Mutations in a minibinder against a Eubacteriales 2'-5' RNA ligase

Target sequence: MGNDIKRCIMIFPEFQNINTINEIRETYDPFVNNVSPHITLVFPFESKIKEYQLRNWMNEALKGVKPFNVELEGIIKISSDSSLYLCLEVKKGKEEIREIHSRLYYGILKAYKPQWLSQVEFIPHMTIGKFSSEEELNIAYKKIGNMKEKFFSKVDKISAEIVVKNDRSIREIEINLQE

Starting minibinder: MKYTEEEVKKKVLERVRRLSGDIDESEVDIEVYEALEDDDDYIFYPISAKLKDGTFRMQPMSLPK

Folding the sequences together gives this model.
Amino acid sequence: MGNDIKRCIMIFPEFQNINTINEIRETYDPFVNNVSPHITLVFPFESKIKEYQLRNWMNEALKGVKPFNVELEGIIKISSDSSLYLCLEVKKGKEEIREIHSRLYYGILKAYKPQWLSQVEFIPHMTIGKFSSEEELNIAYKKIGNMKEKFFSKVDKISAEIVVKNDRSIREIEINLQE
Amino acid sequence: MKYTEEEVKKKVLERVRRLSGDIDESEVDIEVYEALEDDDDYIFYPISAKLKDGTFRMQPMSLPK
């Protein structure tokens, strides 16, 4: 079917020290070459939604949302079903990200919200590693889990990405948040 | 429903301990939500497990039927 498109919606923070994140990802993140460091707002979904429909919805959902600051600090372990991750925690900007996440999952995207996210808290985060086993995760956490470096950015753009083969993301839509 | 809430919490705690060491049950906040049916072989449990020191979070878990 030529109209089924896999997409996600993300923030791509522009940290001055983003190289620290990418060096960690080179060691621990199999997707380091497929997608830049990001915070996911809408998880991957397949749909027949056309670009203009998604663009119109994103503009409507984000109306009145202003640019905001984020600070990431601290490495945490996240276990999600069978998946094992190391992530940077969002310390500042968490509530803004939760609000945007909630707004986006209405309208034409409401049907694509995973059911479990209606029951459990959405955790804003940036993945820096993915692991095949609990032992591998624990070894990595022992090596880098005490990192104290902070990452600051102003978020002024929300992006929709097309996800193609090999889980590469390609920018489709970029909405600028207005002061 | 194949598992009780207490059985799910026990399995969650076991995984937390494999990932965070020998911790007391009081060091983790575990909430188990109503199961979702999405597979013939597994039961999907939305859960929230949060270590009080902030170093670990766990969300949904599939358990075999």
């Amino acid at each position: 079917m030529g109209n089924d498109i896999k997409r996600c919606i993300m923030i791509f923070p522009e940290f001055q020290n983003i190289n620290t994140i990418n060096e960690i990802r080179e060691t621990y993140d199999p997707f380091v070459n497929n997608v830049s460091p990001h915070i996911t707002l809408v998880f991957p979904f397949e749909s027949k939604i056309k670009e203009y429909q998604l663009r119109n919805w994103m503009n409507e959902a984000l109306k009145g949302v202003k640019p905001f600051n984020v600070e990431l600090e601290g490495i945490i372990k996240i276990s999600s079903d069978s998946s094992l991750y190391l992530c940077l925690e969002v310390k500042k900007g968490k509530e803004e990200i939760r609000e945007i996440h909630s707004r986006l999952y209405y309208g034409i995207l409401k049907a694509y919200k995973p059911q479990w996210l209606s029951q459990v808290e959405f955790i804003p985060h940036m993945t820096i590693g993915k692991f095949s086993s609990e032992e591998e995760l624990n070894i990595a956490y022992k090596k880098i889990g005490n990192m104290k470096e902070k990452f600051f950015s102003k978020v002024d753009k929300i992006s929709a990405e097309i996800v193609v083969k090999n889980d590469r993301s390609i920018r489709e839509i970029e909405i600028n948040l207005q002061e | 429903m194949k598992y009780t809430e207490e059985e799910v919490k026990k399995k969650v705690l076991e995984r937390v301990r494999r990932l965070s060491g020998d911790i007391d049950e009081s060091e983790v906040d575990i909430e188990v939500y109503e199961a979702l049916e999405d597979d013939d072989d597994y039961i999907f449990y939305p859960i929230s497990a949060k270590l009080k020191d902030g170093t670990f979070r766990m969300q949904p878990m599939s358990l075999p039927k």

The site on the 2'-5' RNA ligase centred on a strand from Ile76 to Ser80, followed by Asp81 in a loop. Nearby lay a largely hydrophobic patch of Trp116, Val120 and Ile123, the acidic Glu89 and Glu121, and a helix bearing Glu134, Leu137 and Asn138. The starting binder paired its backbone with the target strand through residues 55 to 60. The binder had 65 residues, so every higher number below belongs to the target. All structures and binding outcomes described here were computed, not measured.

Each variant was compared with the parent sequence, meaning the best design at that point, and its mutations were carried forward only where stated.

The first variant had methionine in place of Ile47 and glutamate in place of Gln59. Its predicted affinity was greatly diminished. Gln59 had rested against Trp116, Val120 and Ile123 and hydrogen-bonded to the backbone of Glu121. Glutamate kept the backbone pairing with Ser79 but lay against Ile78 and Ser80 instead, perhaps because a carboxylate cannot donate a hydrogen bond and is costly to bury. Residue 47 only grazed Val120 in either form.

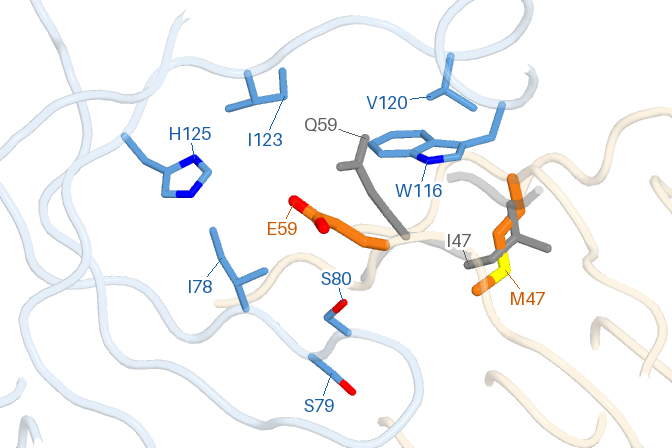
Glutamate in place of Gln59 and methionine in place of Ile47 near target Ser79, Trp116 and Val120, with old side chains gray, new ones orange and target residues blue. Dashes in these pictures mark polar contacts in a single prediction; the text counts only contacts that most of the models share.

With aspartate in place of Phe56 and phenylalanine in place of Met61, the modelled interaction suffered badly. Phe56 had covered Lys77 and Ser79, while Met61 had hardly reached Asp81. The variant could not be placed reliably on the target, so the loss of aromatic cover over the paired strands was only a possible cause.

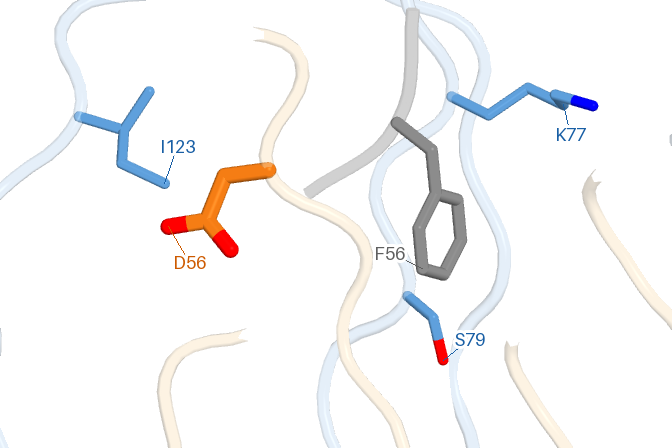
Aspartate in place of Phe56, overlaid on the earlier design's pose, with target Lys77, Ser79 and Ile123.

By the model's reckoning, asparagine in place of Asp38 and lysine in place of Arg57 made a much weaker binder. Arg57 had paired with the backbone of Lys77 and Ser79, formed a salt bridge with Glu121 and leaned on Ile123. Asp38 had no consistent contact. No dependable bound structure emerged to explain why two conservative mutations cost so much.

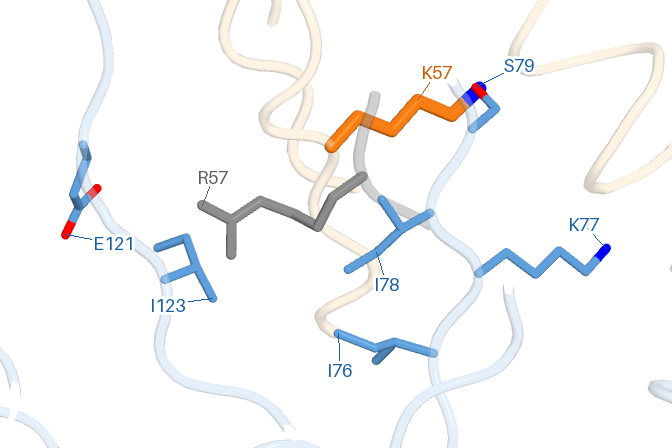
Lysine in place of Arg57, with target Lys77, Ser79, Glu121 and Ile123.

Phenylalanine in place of Tyr33 and isoleucine in place of Met61 were together predicted to enhance affinity. Phe33 met Gln119 and Val120 as tyrosine had, and residue 61 stayed at the fringe of Asp81. The binder's Pro60 gained contact with Ser80. Losing a hydroxyl may have suited the nonpolar Val120, but the contacts did not single out either mutation. Both entered the parent sequence.

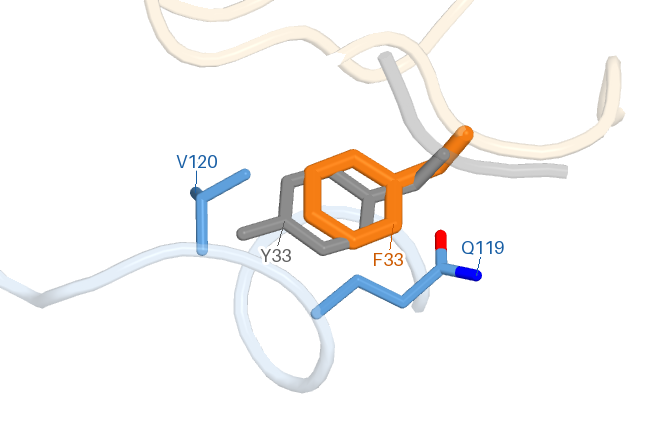
Phenylalanine in place of Tyr33, with target Gln119 and Val120.

The next variant had arginine in place of Ser20, tryptophan in place of Phe44, and threonine in place of both Pro46 and Ser62. Predicted affinity fell sharply, and the binding position was uncertain. In the parent sequence, Phe44 and Pro46 had both lain against Trp116, Ser62 had hydrogen-bonded to Asp81, and Ser20 had just reached Lys77. Reshaping the surface that met Trp116, or bringing a positive charge near Lys77, could each have contributed.

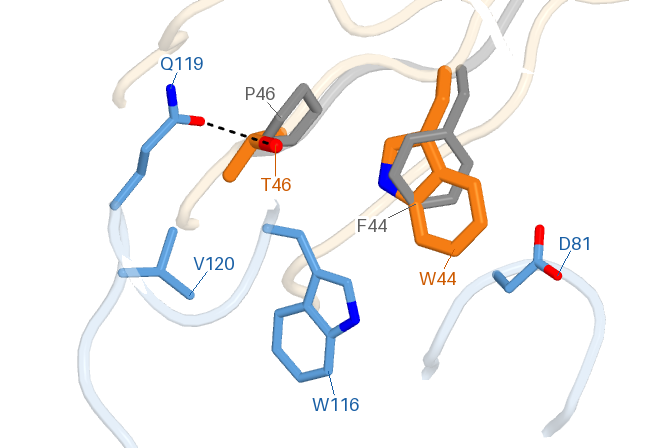
Threonine in place of Pro46 and tryptophan in place of Phe44, with target Asp81, Trp116, Gln119 and Val120.

With lysine in place of Arg15 and asparagine in place of Ser48, the computed interaction benefited. Lys15 gave up arginine's salt bridge with Glu134, kept the hydrogen bond to the Asp81 backbone and added one to Ser79. Where serine had only brushed Val120, the longer Asn48 settled against it and hydrogen-bonded to the Glu121 backbone. The salt bridge between Arg57 and Glu121, seen in the starting design, also reappeared. The added polar contacts plausibly explained the gain, and both mutations were kept.

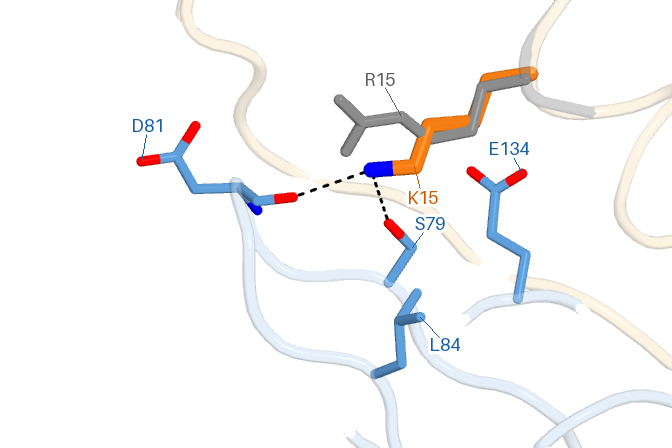
Lysine in place of Arg15, with target Ser79, Asp81, Leu84 and Glu134.

Histidine in place of Phe44 and leucine in place of Met58 gave what the model judged a far weaker binder. Phe44 had pressed against Trp116, whereas the smaller, more polar histidine merely skimmed Asp81. Leu58 met Ser79 as methionine had, and the binder's Leu19 lost contact with Leu137. The missing aromatic contact seemed the likelier cause.

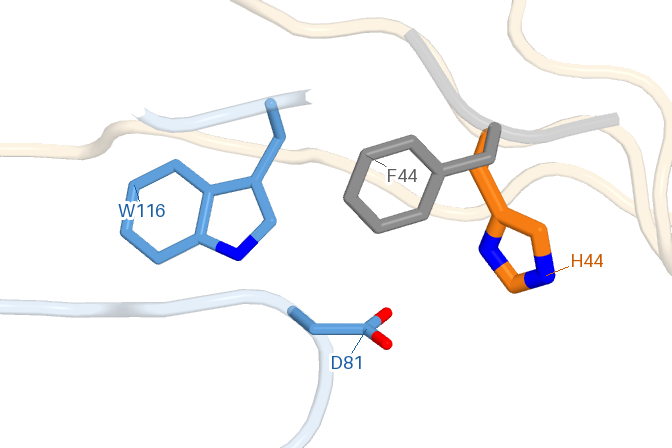
Histidine in place of Phe44, with target Asp81 and Trp116.

Leucine in place of Met58, this time with serine in place of Gln59, was predicted to reduce affinity. Both positions kept their contacts with Ser79, but serine lost glutamine's contacts with Trp116, Val120 and Ile123 and its hydrogen bond to Glu121. Although polar, it was presumably too short to reach them. Leu19 again parted from Leu137.

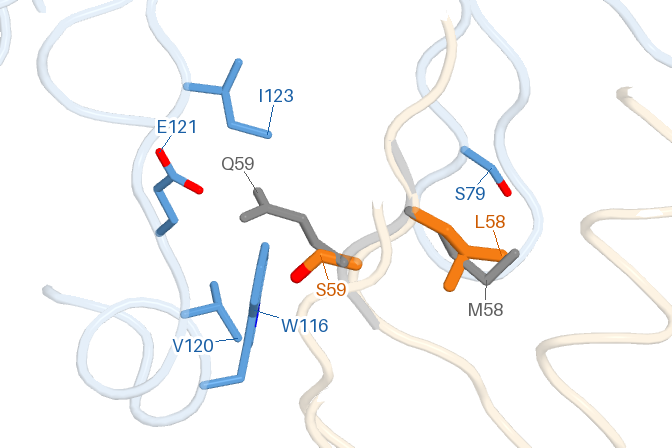
Serine in place of Gln59 and leucine in place of Met58, with target Ser79, Trp116, Glu121 and Ile123.

Another variant combined isoleucine in place of Leu36, valine in place of Ile47, leucine in place of Met58 and glycine in place of Pro60. Its predicted affinity improved. Ile36 still met Gln115 and Trp116, Val47 remained marginal, and Leu58 stayed on Ser79. Gly60 kept the backbone hydrogen bond with Asp81 but gave up proline's packing against Ser80, Asp81 and Trp116. Pro46 also lost contact with Gln119, and Gln59 with Val120. The contacts therefore did not explain the gain, though glycine may have let the backbone pair with less strain. All four mutations joined the parent sequence.

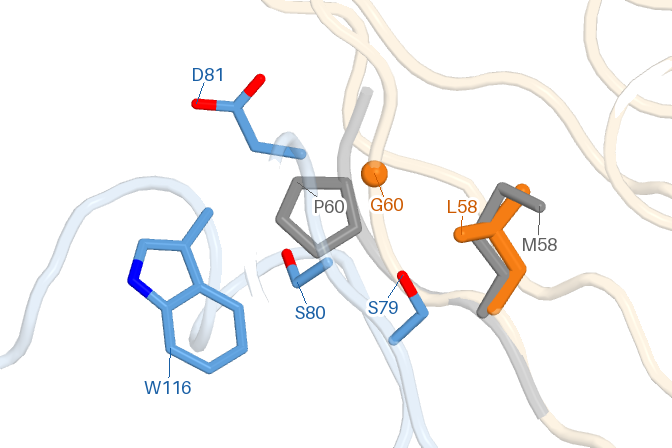
Glycine in place of Pro60 and leucine in place of Met58, with target Ser79, Ser80, Asp81 and Trp116.

With glutamate in place of Thr55 and aspartate in place of Phe56, the predicted interaction suffered heavily. Glu55 lost the backbone pairing with Lys77 and sat close to Glu89, which probably repelled it. Asp56 still touched Lys77 and hydrogen-bonded to its backbone, but no longer covered Ser79. The hydrogen bond from Lys15 to Ser79 disappeared too.

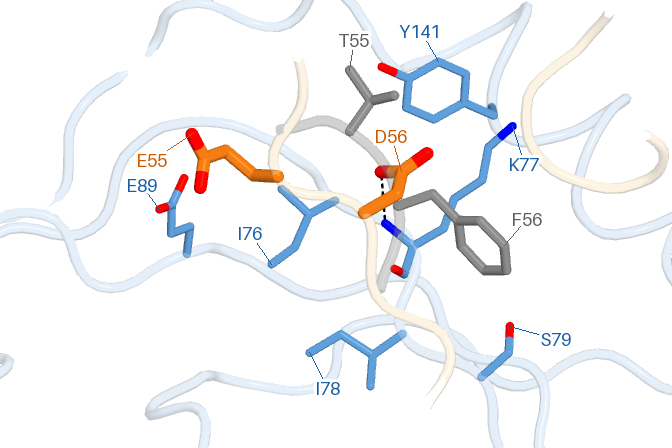
Glutamate in place of Thr55 and aspartate in place of Phe56, with target Lys77, Ser79 and Glu89.

By the model's estimate, isoleucine in place of Glu34 and glycine in place of Pro46 produced a much weaker binder. Ile34 lay against Gln115 and Gln119, where glutamate had made little contact, and Gln59 regained Val120. However, both residue 46 and Ile36 came away from Trp116. The new contacts apparently could not make up for uncovering that ring, and glycine may also have loosened the binder's strand.

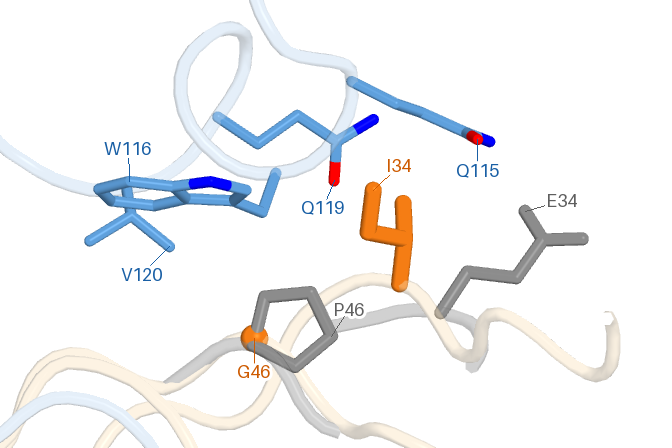
Isoleucine in place of Glu34 and glycine in place of Pro46, with target Gln115, Trp116, Gln119 and Val120.

Asparagine in place of Phe44 and tyrosine in place of Thr55 were computed to be strongly affinity-reducing. Tyr55 preserved the backbone bond with Lys77 and added nothing. Asn44 lost phenylalanine's contact with Trp116 and scarcely reached Asp81. Elsewhere Gln59 regained Val120 and Leu19 lost Leu137. As with histidine, a polar residue at position 44 seemed a poor partner for the target's indole ring.

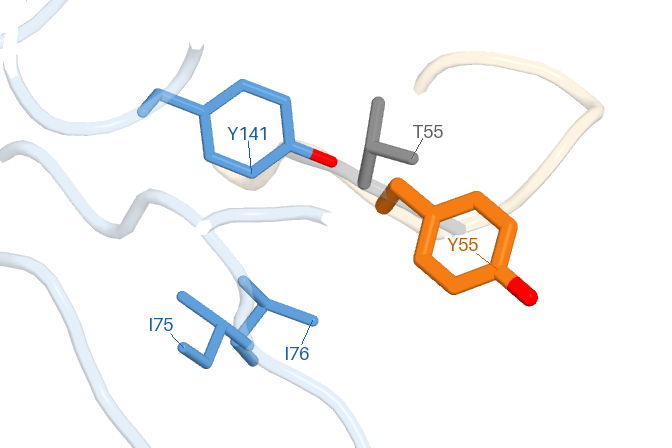
Tyrosine in place of Thr55, with target Ile75, Ile76 and Tyr141.

The next variant carried asparagine in place of both Ser20 and Asp38, lysine in place of Arg57 and methionine in place of Leu58. Predicted affinity was roughly retained, and the parent sequence stayed as it was. Asn20 hydrogen-bonded to Lys77 as serine had, Asn38 made no lasting contact, and Met58 rested on Ser79. Lys57 kept the strand pairing and the contact with Ile123 without the Glu121 salt bridge, suggesting that the bridge was dispensable here. The same mutations at 38 and 57 had been very costly in the starting design, so their effect appeared to depend on the surrounding sequence.

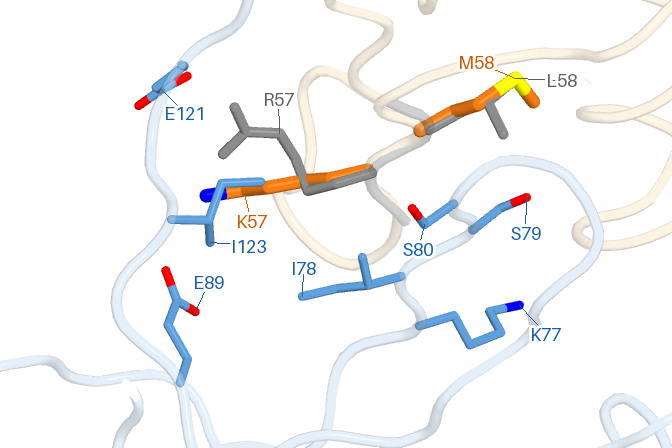
Lysine in place of Arg57 and methionine in place of Leu58, with target Lys77, Ser79, Glu121 and Ile123.

With glutamate in place of Lys15 and leucine in place of Gln59, the modelled interaction suffered greatly. Glu15 lost the hydrogen bonds to Ser79 and Asp81. Leu59 kept its backbone pairing but traded Ile123 for Ile78, and its side chain could not hydrogen-bond to Glu121. Contacts along the binder's helix also shifted, with Leu19 exchanging Leu137 for Leu84. Each mutation removed a hydrogen-bond donor, and either could have driven the decline.

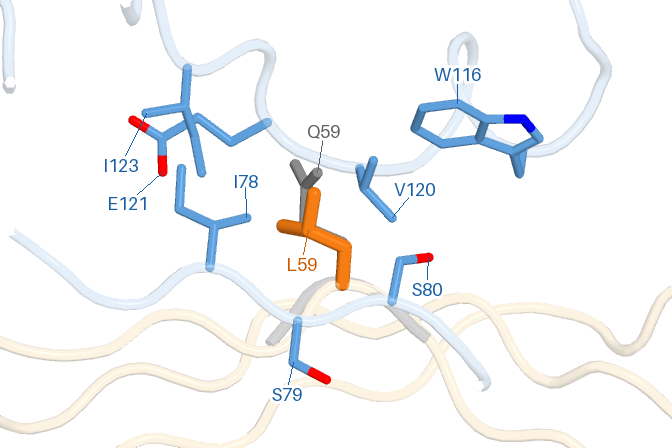
Leucine in place of Gln59, with target Ile78, Ser79, Glu121 and Ile123.

Tyrosine in place of Val47 and methionine in place of Gln59 made a far weaker binder in the model's view. No trustworthy arrangement of the complex was found. Methionine has roughly glutamine's reach but lacks the amide that had bonded to Glu121, and a bulky ring at the peripheral position 47 might have disturbed the binder itself. Both explanations remained conjecture.

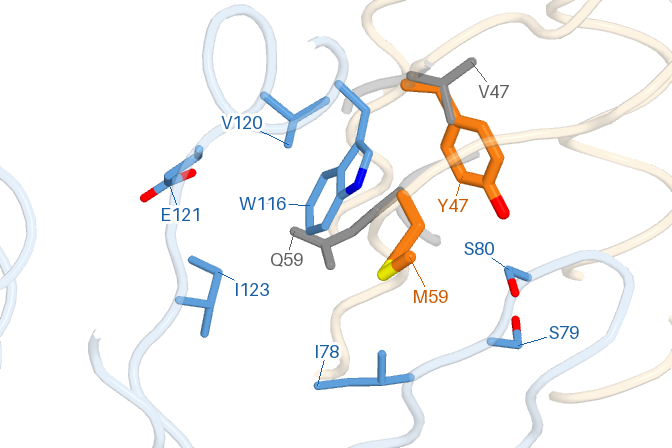
Methionine in place of Gln59 and tyrosine in place of Val47, with target Trp116, Val120, Glu121 and Ile123.

Asparagine in place of Arg18 and glutamate in place of Arg57 were predicted to reduce affinity steeply. Asn18 still touched Glu134, but with a hydrogen bond instead of a salt bridge. Glu57 kept the strand pairing and lay against Ile76 and Ile123, but lost the bridge to Glu121. Lys15 also lost its bond to Ser79. Removing two positive charges and adding a negative one probably suited this acidic surface poorly.

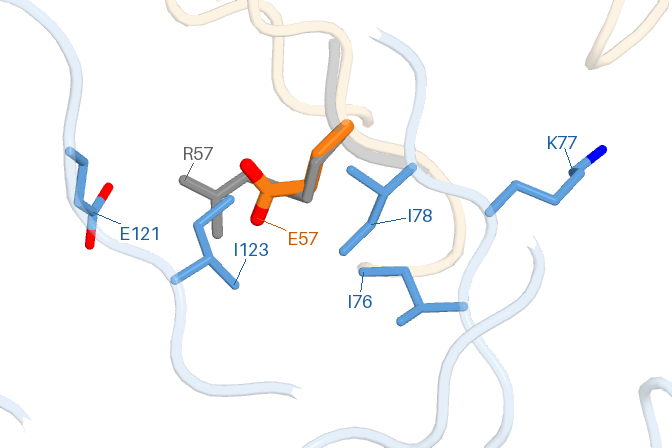
Glutamate in place of Arg57, with target Ile76, Lys77, Glu121 and Ile123.

For tryptophan in place of Phe33 and isoleucine in place of Thr55, predicted affinity was much diminished. Trp33 gained a hydrogen bond to the Gln119 backbone but left Val120. Ile55 kept its pairing with Lys77 and reached Tyr141, while Arg57 switched its salt bridge from Glu121 to Glu89. The larger ring may have fitted less well beside Val120, though these exchanges did not clearly account for so large a drop.

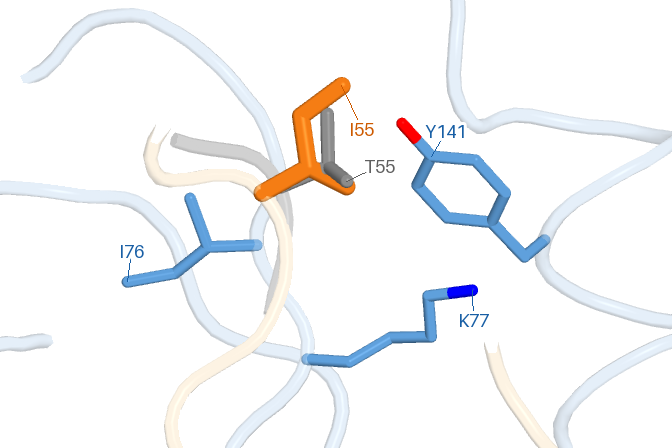
Isoleucine in place of Thr55, with target Ile76, Lys77 and Tyr141.

With glutamate in place of Ser20 and aspartate in place of Thr55, the computed interaction suffered severely. Glu20 replaced a hydrogen bond to Lys77 with a salt bridge. Asp55 kept its backbone pairing and touched Ile76, but brought a negative charge near Glu89, as glutamate had done earlier. Phe56 lost Ser79, and Arg57 lost its bridge to Glu121. Repulsion and these losses probably outweighed the new ion pair.

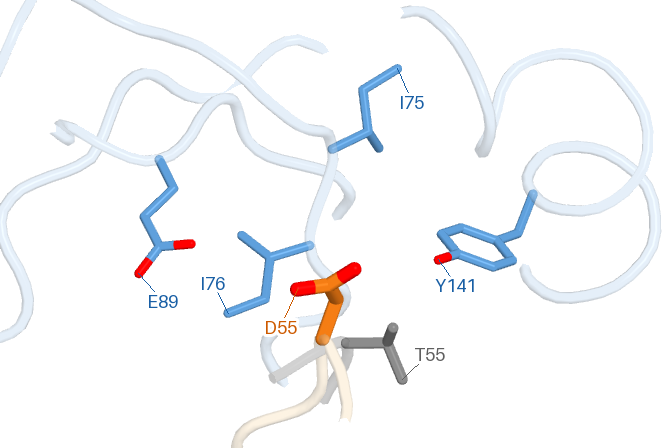
Aspartate in place of Thr55, with target Ile76, Glu89 and Tyr141.

The best design overall was the parent sequence carrying Lys15, Phe33, Ile36, Val47, Asn48, Leu58, Gly60 and Ile61. It was predicted to bind far better than the starting design, and its interface was modelled with confidence.

Final sequence: MKYTEEEVKKKVLEKVRRLSGDIDESEVDIEVFEAIEDDDDYIFYPVNAKLKDGTFRLQGISLPK

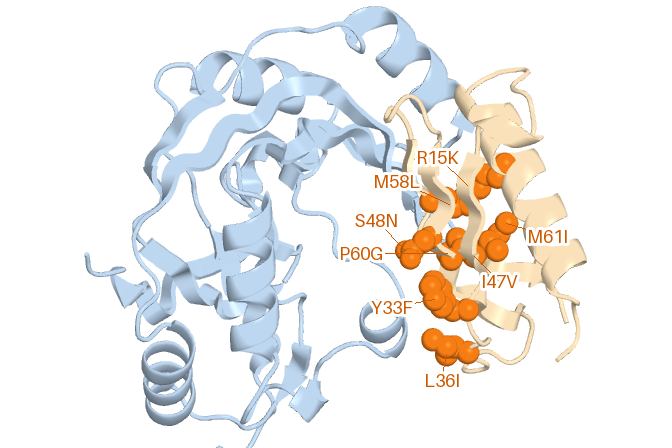
The whole final complex, with the target pale blue, the binder pale orange and side chains that differ from the start as orange spheres.

The predictions favored a binder whose backbone at positions 55, 57, 59 and 60 paired with target Lys77, Ser79 and Asp81. Along that stretch they favored threonine at 55, phenylalanine at 56, a long basic side chain at 57 and glutamine at 59, whose amide reached the Glu121 backbone. Position 58 accepted leucine or methionine. Target Trp116 and Val120 were best served by nonpolar cover from Phe33, Ile36, Phe44 and Pro46. Around this core, the preferred design had hydrogen-bonding side chains at 15, 20, 48 and 62, and arginine at 18 opposite target Glu134.

Because mutations were always made in combination, the lessons for single positions remained inferences. The predictions disfavored variants that replaced Gln59, uncovered Trp116 through polar residues at 44 or glycine at 46, or put acidic side chains at 15 or at 55 to 57 against this already acidic site.